Designing a Minibinder for an Anti-Sigma Factor Antagonist

The starting design is a helical minibinder of 93 residues that lays its second and third helices against an anti-sigma factor antagonist from Brumimicrobium. Every structure and binding outcome here is predicted by computation, and none is measured.

Target sequence: MSFSINSEIQSSICILSFSGTILTKDKVDETLEMVDHELAEGQRKFIIDLKALKQINSSGLNLILRIFTHIRNKGGELILVQANKTVSELFKISKLNTVFNISADKQTAINQLNAPEA

Starting binder: MTIEELKRELERYIEELEERLDAPEFDIAELYRRYRRASDARVRLEKVARAEGRERDPDIQRLERYRDRADERYLDKVDAWLELIEWERLRRQ

A model of the two together, with the target as the first chain:
């Protein structure tokens, strides 16, 4: 069971759909290059869809944090959606729930990202 | 804010982040707050510098390198902490 990512643009938002299991750093560079490419093209609104992500450890949390940092450094915004119970508890234990913006579902996240800034 | 004021603001926030990185205690919420402040200041400076055609300003380039080093330290410290949390979880199994 390996880690894979698909990207797509929906409503001017780059949605990164994670699937499988992130237990190593094998895909870190490739994933960051994908995000950096979107940022270089002007993309600033991102969602990571965790619905199909079965398992994650510190390597996976590190990858998500690095993606978050790359996006923030360019003035962008990232929302995480649809983490399962196990992944959500890991965010809490690591206190990364105080860092990440987490939404219950993709449509809510899309609405938040496309809302006018007040 | 002028570019000079933005440079000073960014440098101050990077220094405050490094102060927290040097502290013996680990507090992800405070560390992130300082990181975010510096990150936001970097974005503001970059925007104005681009608008004024000053992206190649030597002081701005120096601050970018300083910020890059602080970012690396920040990520390394969080990474070490995440590995500790994972080790604690596995020990309890």
């Amino acid at each position: 069971m390996s880690f894979s990512i698909n990207s797509e643009i929906q409503s001017s938002i780059c949605i990164l759909s994670f699937s499988g299991t992130i237990l190593t750093k094998d895909k870190v560079d490739e994933t960051l290059e994908m995000v950096d490419h979107e940022l270089a093209e002007g993309q600033r609104k991102f969602i990571i869809d965790l619905k199909a992500l079965k398992q994650i450890n510190s390597s996976g949390l590190n990858l998500i944090l690095r993606i978050f940092t790359h996006i923030r450094n360019k003035g962008g915004e990232l929302i995480l959606v649809q983490a399962n119970k196990t992944v959500s508890e890991l965010f809490k234990i690591s206190k990364l729930n105080t860092v990440f913006n987490i939404s219950a579902d993709k449509q809510t996240a899309i609405n938040q990202l496309n809302a006018p800034e007040a | 804010m002028t570019i000079e004021e933005l440079k000073r603001e960014l440098e101050r926030y990077i220094e405050e982040l490094e102060e927290r990185l040097d502290a013996p205690e680990f507090d992800i919420a405070e560390l992130y707050r300082r990181y975010r402040r510096a990150s936001d200041a970097r974005v503001r400076l970059e925007k104005v510098a681009r608008a004024e055609g000053r992206e190649r300003d030597p002081d701005i380039q120096r601050l970018e390198r300083y910020r890059d080093r602080a970012d690396e330290r920040y990520l390394d410290k969080v990474d070490a902490w995440l590995e500790l949390i994972e080790w604690e979880r596995l020990r309890r199994q």

On the binder's second helix, Y32 rests against target F68 and V99, Y35 and S39 hydrogen-bond to target N73, and D40 forms a salt bridge with target R72. On its third helix, L75, V78 and L82 cover a greasy patch that includes target L61, L65 and L96, while E86 reaches target S58. Each round makes replacements in the incumbent, the best binder so far, and is judged against it.

1. Problem: A becomes R at position 29, and E becomes A at position 86. A29 grazes target T98, while E86 lies against target N57 and hydrogen-bonds to target S58. Does the pair improve binding, or is it a liability? Solution: It is a predicted liability, and the incumbent stays. The variant cannot be placed reliably on the target. Alanine cannot make glutamate's side-chain hydrogen bonds, and arginine may crowd its site, so either could be responsible.

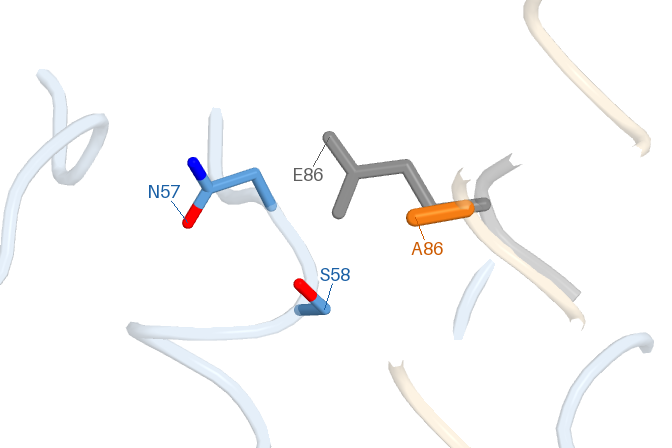
E to A at position 86 beside target N57 and S58, with the old side chain gray, the new one orange and target residues blue. In every panel, a dashed line is a polar contact in that particular model; some don't hold up in repeat predictions, and the text doesn't count them.

2. Problem: The replacement is E to K at position 46, where the second helix just brushes target N73. Should this variant bind worse than the incumbent? Solution: Yes, it is predicted to bind worse and is dropped. No dependable bound arrangement emerges. So faint a contact explains little, but the new positive charge may be unwelcome near target R72 and K74.

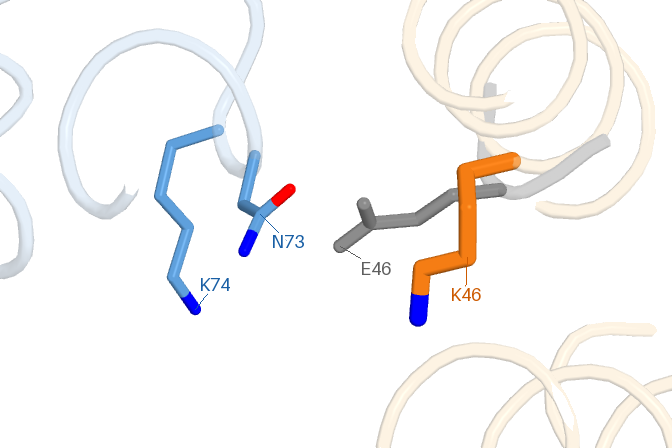
E to K at position 46, with target N73 and K74.

3. Problem: R36 sits near the like-charged target R72, and L82 nestles against target L61 and L96. How would binding shift with R to Q at position 36 and L to M at position 82? Solution: It is predicted to weaken, so the incumbent stands. The variant's placement is uncertain. Glutamine should ease repulsion, while flexible methionine may fit the greasy patch less snugly than leucine, but their effects cannot be separated.

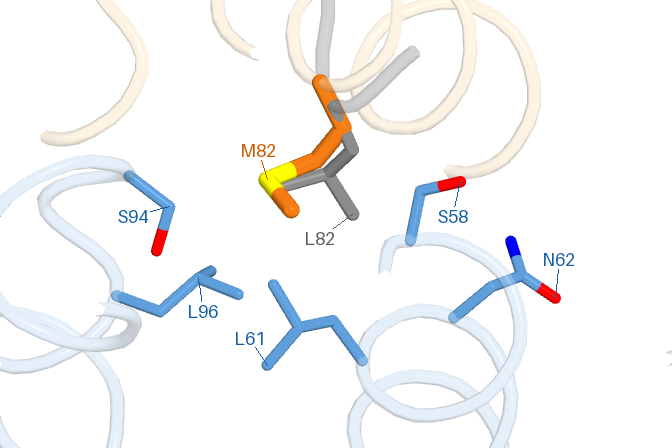
L to M at position 82, with the variant overlaid on the earlier design's pose, beside target S58, L61, N62, S94 and L96.

4. Problem: R42, on the second helix, only skims target N73. True or false: with R to Q at position 42, the binder no longer binds as well as the incumbent. Solution: False; it is predicted to bind far better and becomes the incumbent. Q42 makes no lasting target contact. Binder Y35 now leans on target R72, while binder S39 loses its hydrogen bond to that residue's backbone. These shifts hardly explain so large a gain. Shedding positive charge near target R72 and K74 may help, which would agree with round 2.

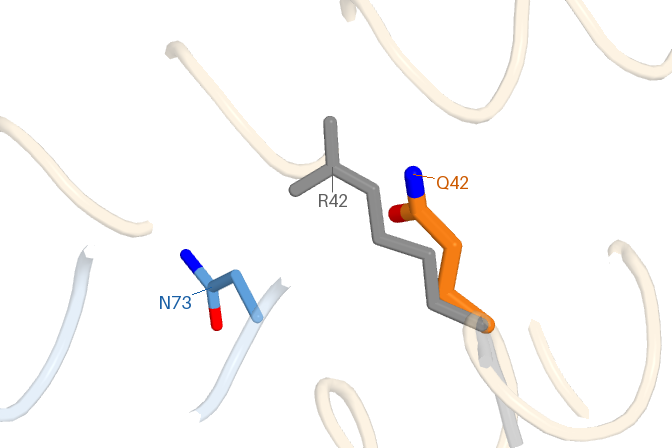
R to Q at position 42, with target N73.

5. Problem: Y35 lies against target T69, R72 and N73, hydrogen-bonding to the last, and L82 meets target L61 and L96. Is Y to K at position 35, with L to E at position 82, bad news for binding? Solution: Yes, the prediction is very bad news, and both are discarded. K35 keeps target T69 and the hydrogen bond but no longer rests on target R72 or N73. E82 leaves the leucines for a salt bridge with target K25 and hydrogen bonds to target S58, S59 and N62. These polar links apparently cannot repay the lost ring and hydrophobic contacts, though neither replacement is isolated.

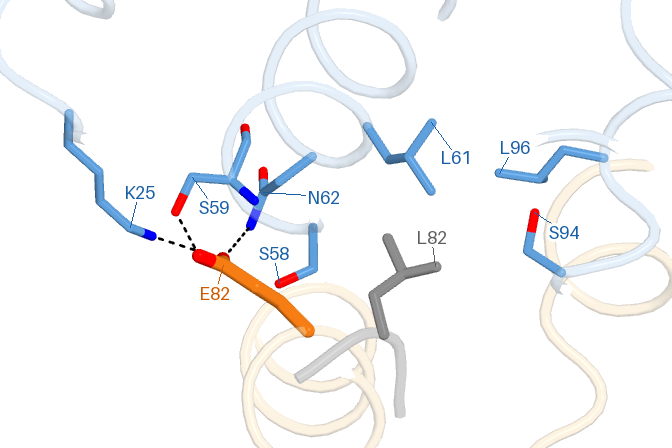
L to E at position 82, with target K25, S58, S59, L61, N62, S94 and L96.

6. Problem: Binder L90, late in the third helix, has no consistent contact with the target. Does L to I at position 90 improve binding, or is it a liability? Solution: Neither; it is predicted to be about neutral and is not adopted. Isoleucine also stays clear, so the target probably cannot tell these similar side chains apart.

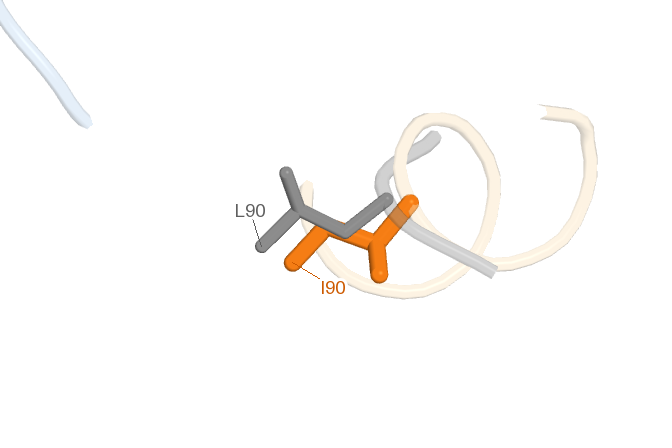
L to I at position 90, with no target residue near enough to draw.

7. Problem: V43 sits against target G75 in a loop, and W81 against target S94. Should a variant with V to R at position 43 and W to P at position 81 bind worse than the incumbent? Solution: Yes, far worse by prediction, and it is set aside. No trustworthy complex is found. Proline removes a broad ring and may kink the third helix, while arginine brings bulk and positive charge near target K74. Either could do the damage.

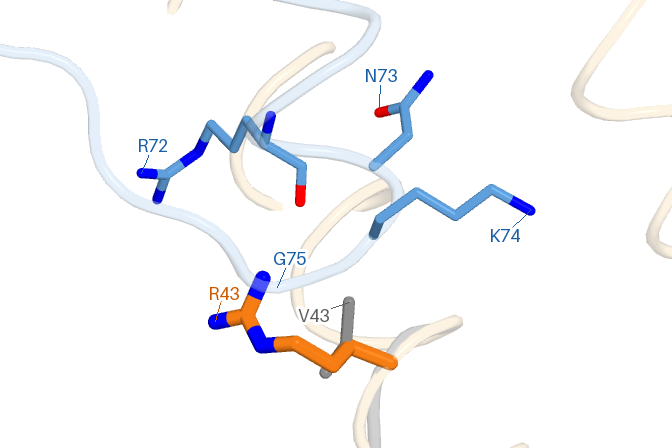
V to R at position 43, with the variant overlaid on the earlier design's pose, beside target R72, N73, K74 and G75.

8. Problem: At the start of the second helix, I28 contacts target K95 and L96, while A29 now has no regular partner. How would binding shift with I to V at position 28 and A to P at position 29? Solution: It is predicted to strengthen, and this variant becomes the incumbent, still carrying Q42. V28 keeps target K95 but releases target L96, and P29 settles against target T98. Proline often suits a helix's first turn and may steady this end, although the credit belongs to the pair.

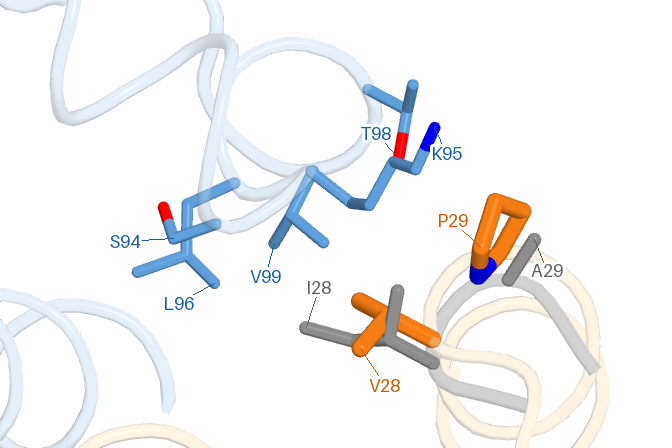
I to V at position 28 and A to P at position 29, with target S94, K95, L96, T98 and V99.

9. Problem: D40 forms a salt bridge with target R72, and E86 hydrogen-bonds to the side chain and backbone of target S58. True or false: with D to Y at position 40 and E to N at position 86, the binder no longer binds as well. Solution: True, it is predicted to bind much less well and is rejected. Y40 merely brushes target R72, and N86 hardly reaches target N57 and S58. Binder E83 picks up a hydrogen bond to target S58 but loses its salt bridge with target K25. Giving up both acidic anchors probably explains the drop, in unknown shares.

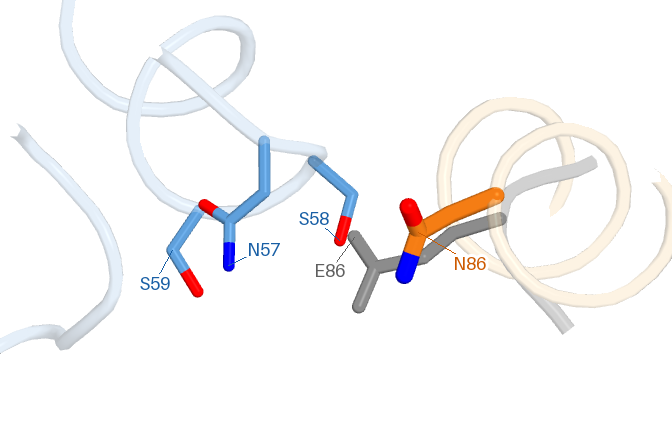
E to N at position 86, with target N57, S58 and S59.

10. Problem: The ring of Y32 lies on target F68 and V99. Is Y to F at position 32 bad news for binding? Solution: Yes, it is predicted to be, so tyrosine stays. F32 keeps the same partners, but binder P29 leaves target T98, and binder Y35 loses its hydrogen bond to the target T69 backbone and some contact with target N73. The hydroxyl has no evident target partner, so it may help indirectly by seating the helix.

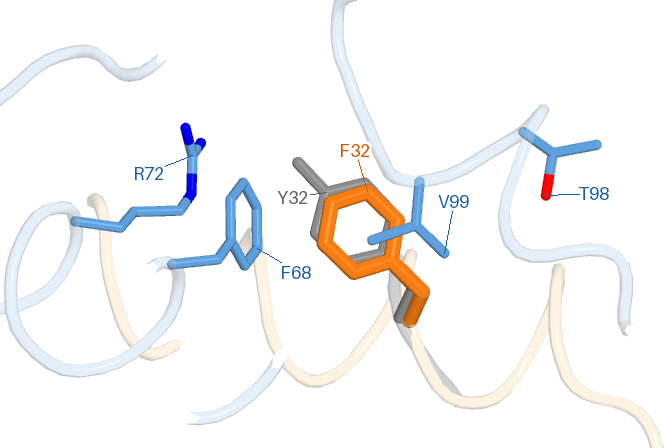
Y to F at position 32, with target F68, R72, T98 and V99.

11. Problem: D40 pairs with target R72, and E86 holds target S58. Does D to E at position 40, with E to S at position 86, improve binding, or is it a liability? Solution: It is a large predicted liability, and the incumbent remains. The binder finds no convincing position on the target. Glutamate keeps the charge at 40 but lengthens its reach, and serine may be too short to hold target S58. Every variant lacking E86 has fared worse, though always with a second replacement.

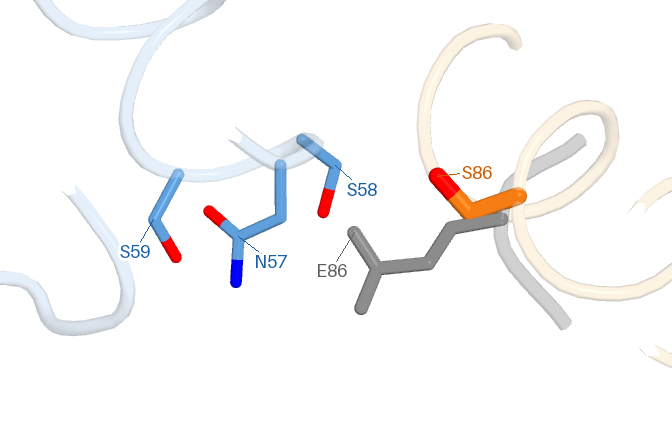
E to S at position 86, with target N57, S58 and S59.

12. Problem: Y35 spans target T69, R72 and N73, hydrogen-bonding to the backbone of T69 and to N73. Should the variant with Y to I at position 35 bind worse than the incumbent? Solution: Yes, it is predicted to bind far worse and is not kept. I35 holds no stable target contact, and binder V28, P29 and D79 lose contacts too. This lone replacement suggests that the site needs tyrosine's reach, flat ring and hydroxyl, a combination that lysine in round 5 also lacks.

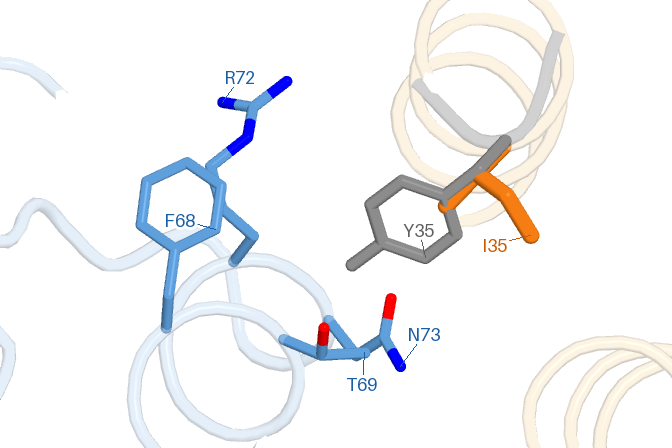
Y to I at position 35, with target F68, T69, R72 and N73.

13. Problem: A80, in the third helix, makes no sustained target contact. How would binding shift with A to G at position 80? Solution: It is predicted to stay about the same, and the incumbent is retained. G80 is equally out of touch. Binder W81 gains a hydrogen bond to the target S94 backbone, while binder E83 loses its salt bridge with target K25. Glycine can loosen a helix, but any cost seems small here.

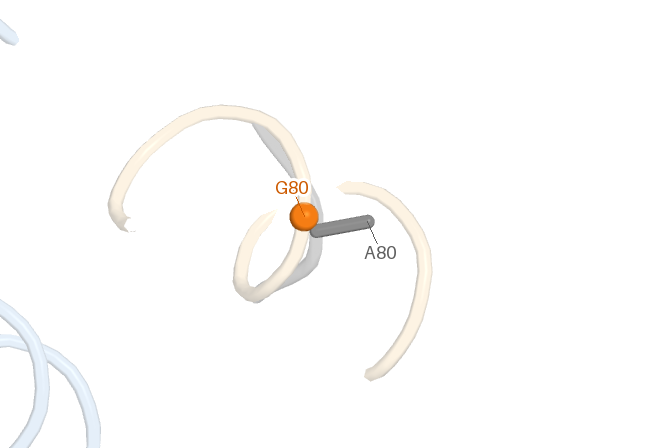
A to G at position 80, with no target residue close enough to show.

14. Problem: V28 touches target K95, and S39 hydrogen-bonds to target N73. True or false: with V to I at position 28 and S to A at position 39, the binder no longer binds as well. Solution: True, its predicted binding is far weaker, and neither is carried forward. I28 still meets target K95, but A39 only grazes target R72 and N73. The third helix also loses salt bridges to target R66 and K25. The missing serine hydroxyl is a plausible cause, but this round also reverses half of round 8, so the blame is uncertain.

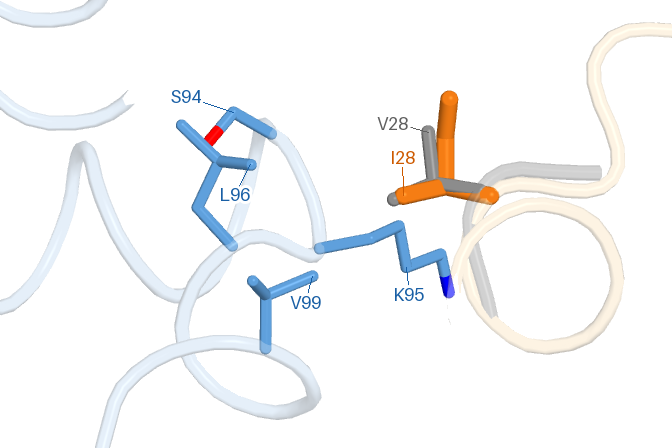
V to I at position 28, with target S94, K95, L96 and V99.

15. Problem: R36 rests against target R72 despite their like charges, and K47 has no settled target partner. Is R to K at position 36, with K to R at position 47, bad news for binding? Solution: No, it is predicted to be neither good nor bad, and the incumbent holds. K36 sits against target R72 as before and R47 stays out of contact, though binder Y35 loses its hydrogen bond to the target T69 backbone. Both replacements conserve charge, which probably explains the tolerance.

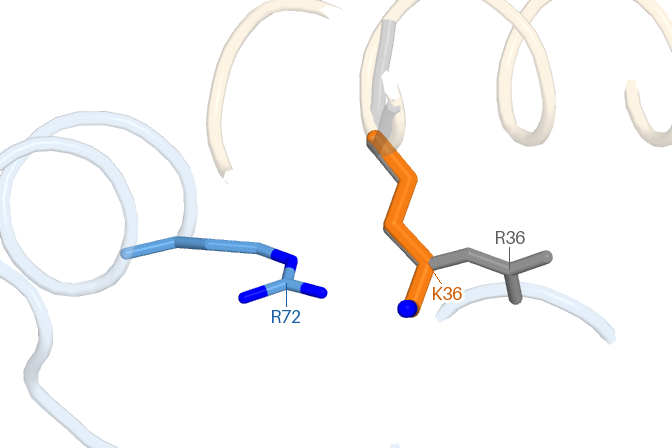
R to K at position 36, with target R72.

16. Problem: W81 lies across target S94 and K95. Does W to Y at position 81 improve binding, or is it a liability? Solution: Neither; predicted binding is about unchanged, and tryptophan stays. Y81 keeps target S94 but not K95, which binder P29 now touches in place of target T98. A smaller aromatic ring appears sufficient here.

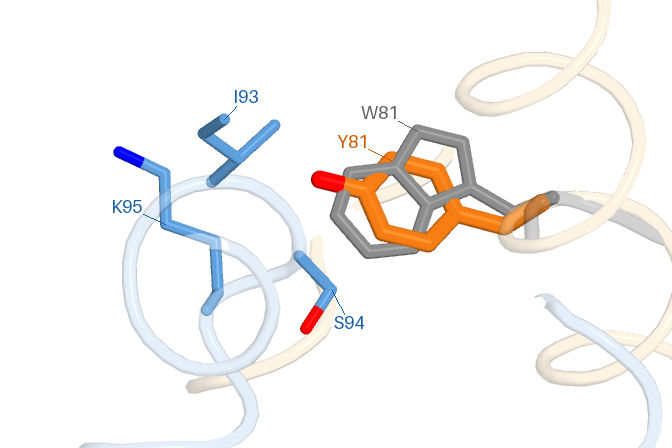
W to Y at position 81, with target I93, S94 and K95.

The best design overall comes from round 8 and carries R to Q at position 42, I to V at position 28 and A to P at position 29. Its interface is modelled with confidence, and it is predicted to bind far better than the start.

Final binder: MTIEELKRELERYIEELEERLDAPEFDVPELYRRYRRASDAQVRLEKVARAEGRERDPDIQRLERYRDRADERYLDKVDAWLELIEWERLRRQ

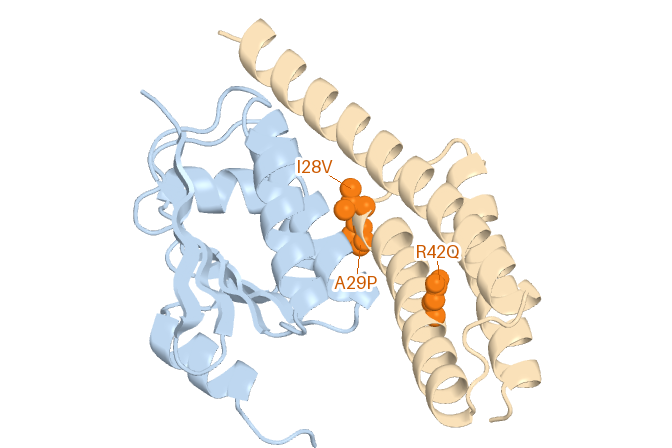
The whole final complex, with the target pale blue, the binder pale orange and side chains that differ from the start as orange spheres.

On the binder's second helix, the predictions favor tyrosine at 35, against target T69, R72 and N73, and tyrosine at 32, over target F68 and V99. Single replacements support both. They also favor neutral glutamine over arginine at 42, and valine with proline at 28 and 29, beside target K95 and T98.

On the third helix, the modelled interface rests on hydrophobic L75, V78 and L82 over target L65, L61 and L96, with tryptophan or tyrosine at 81 against target S94. Paired replacements suggest, less firmly, keeping leucine at 82, glutamate at 86 for target S58, aspartate at 40 for target R72, and serine at 39 for target N73. Binder D76 and D79 add salt bridges to target R66, though neither is tested.

The predictions argue against positive side chains at binder positions 42 and 46 and, more tentatively, against a charge at 82, proline at 81 or a shorter side chain at 86. Modest replacements at binder positions 36, 47, 80 and 90 make little predicted difference.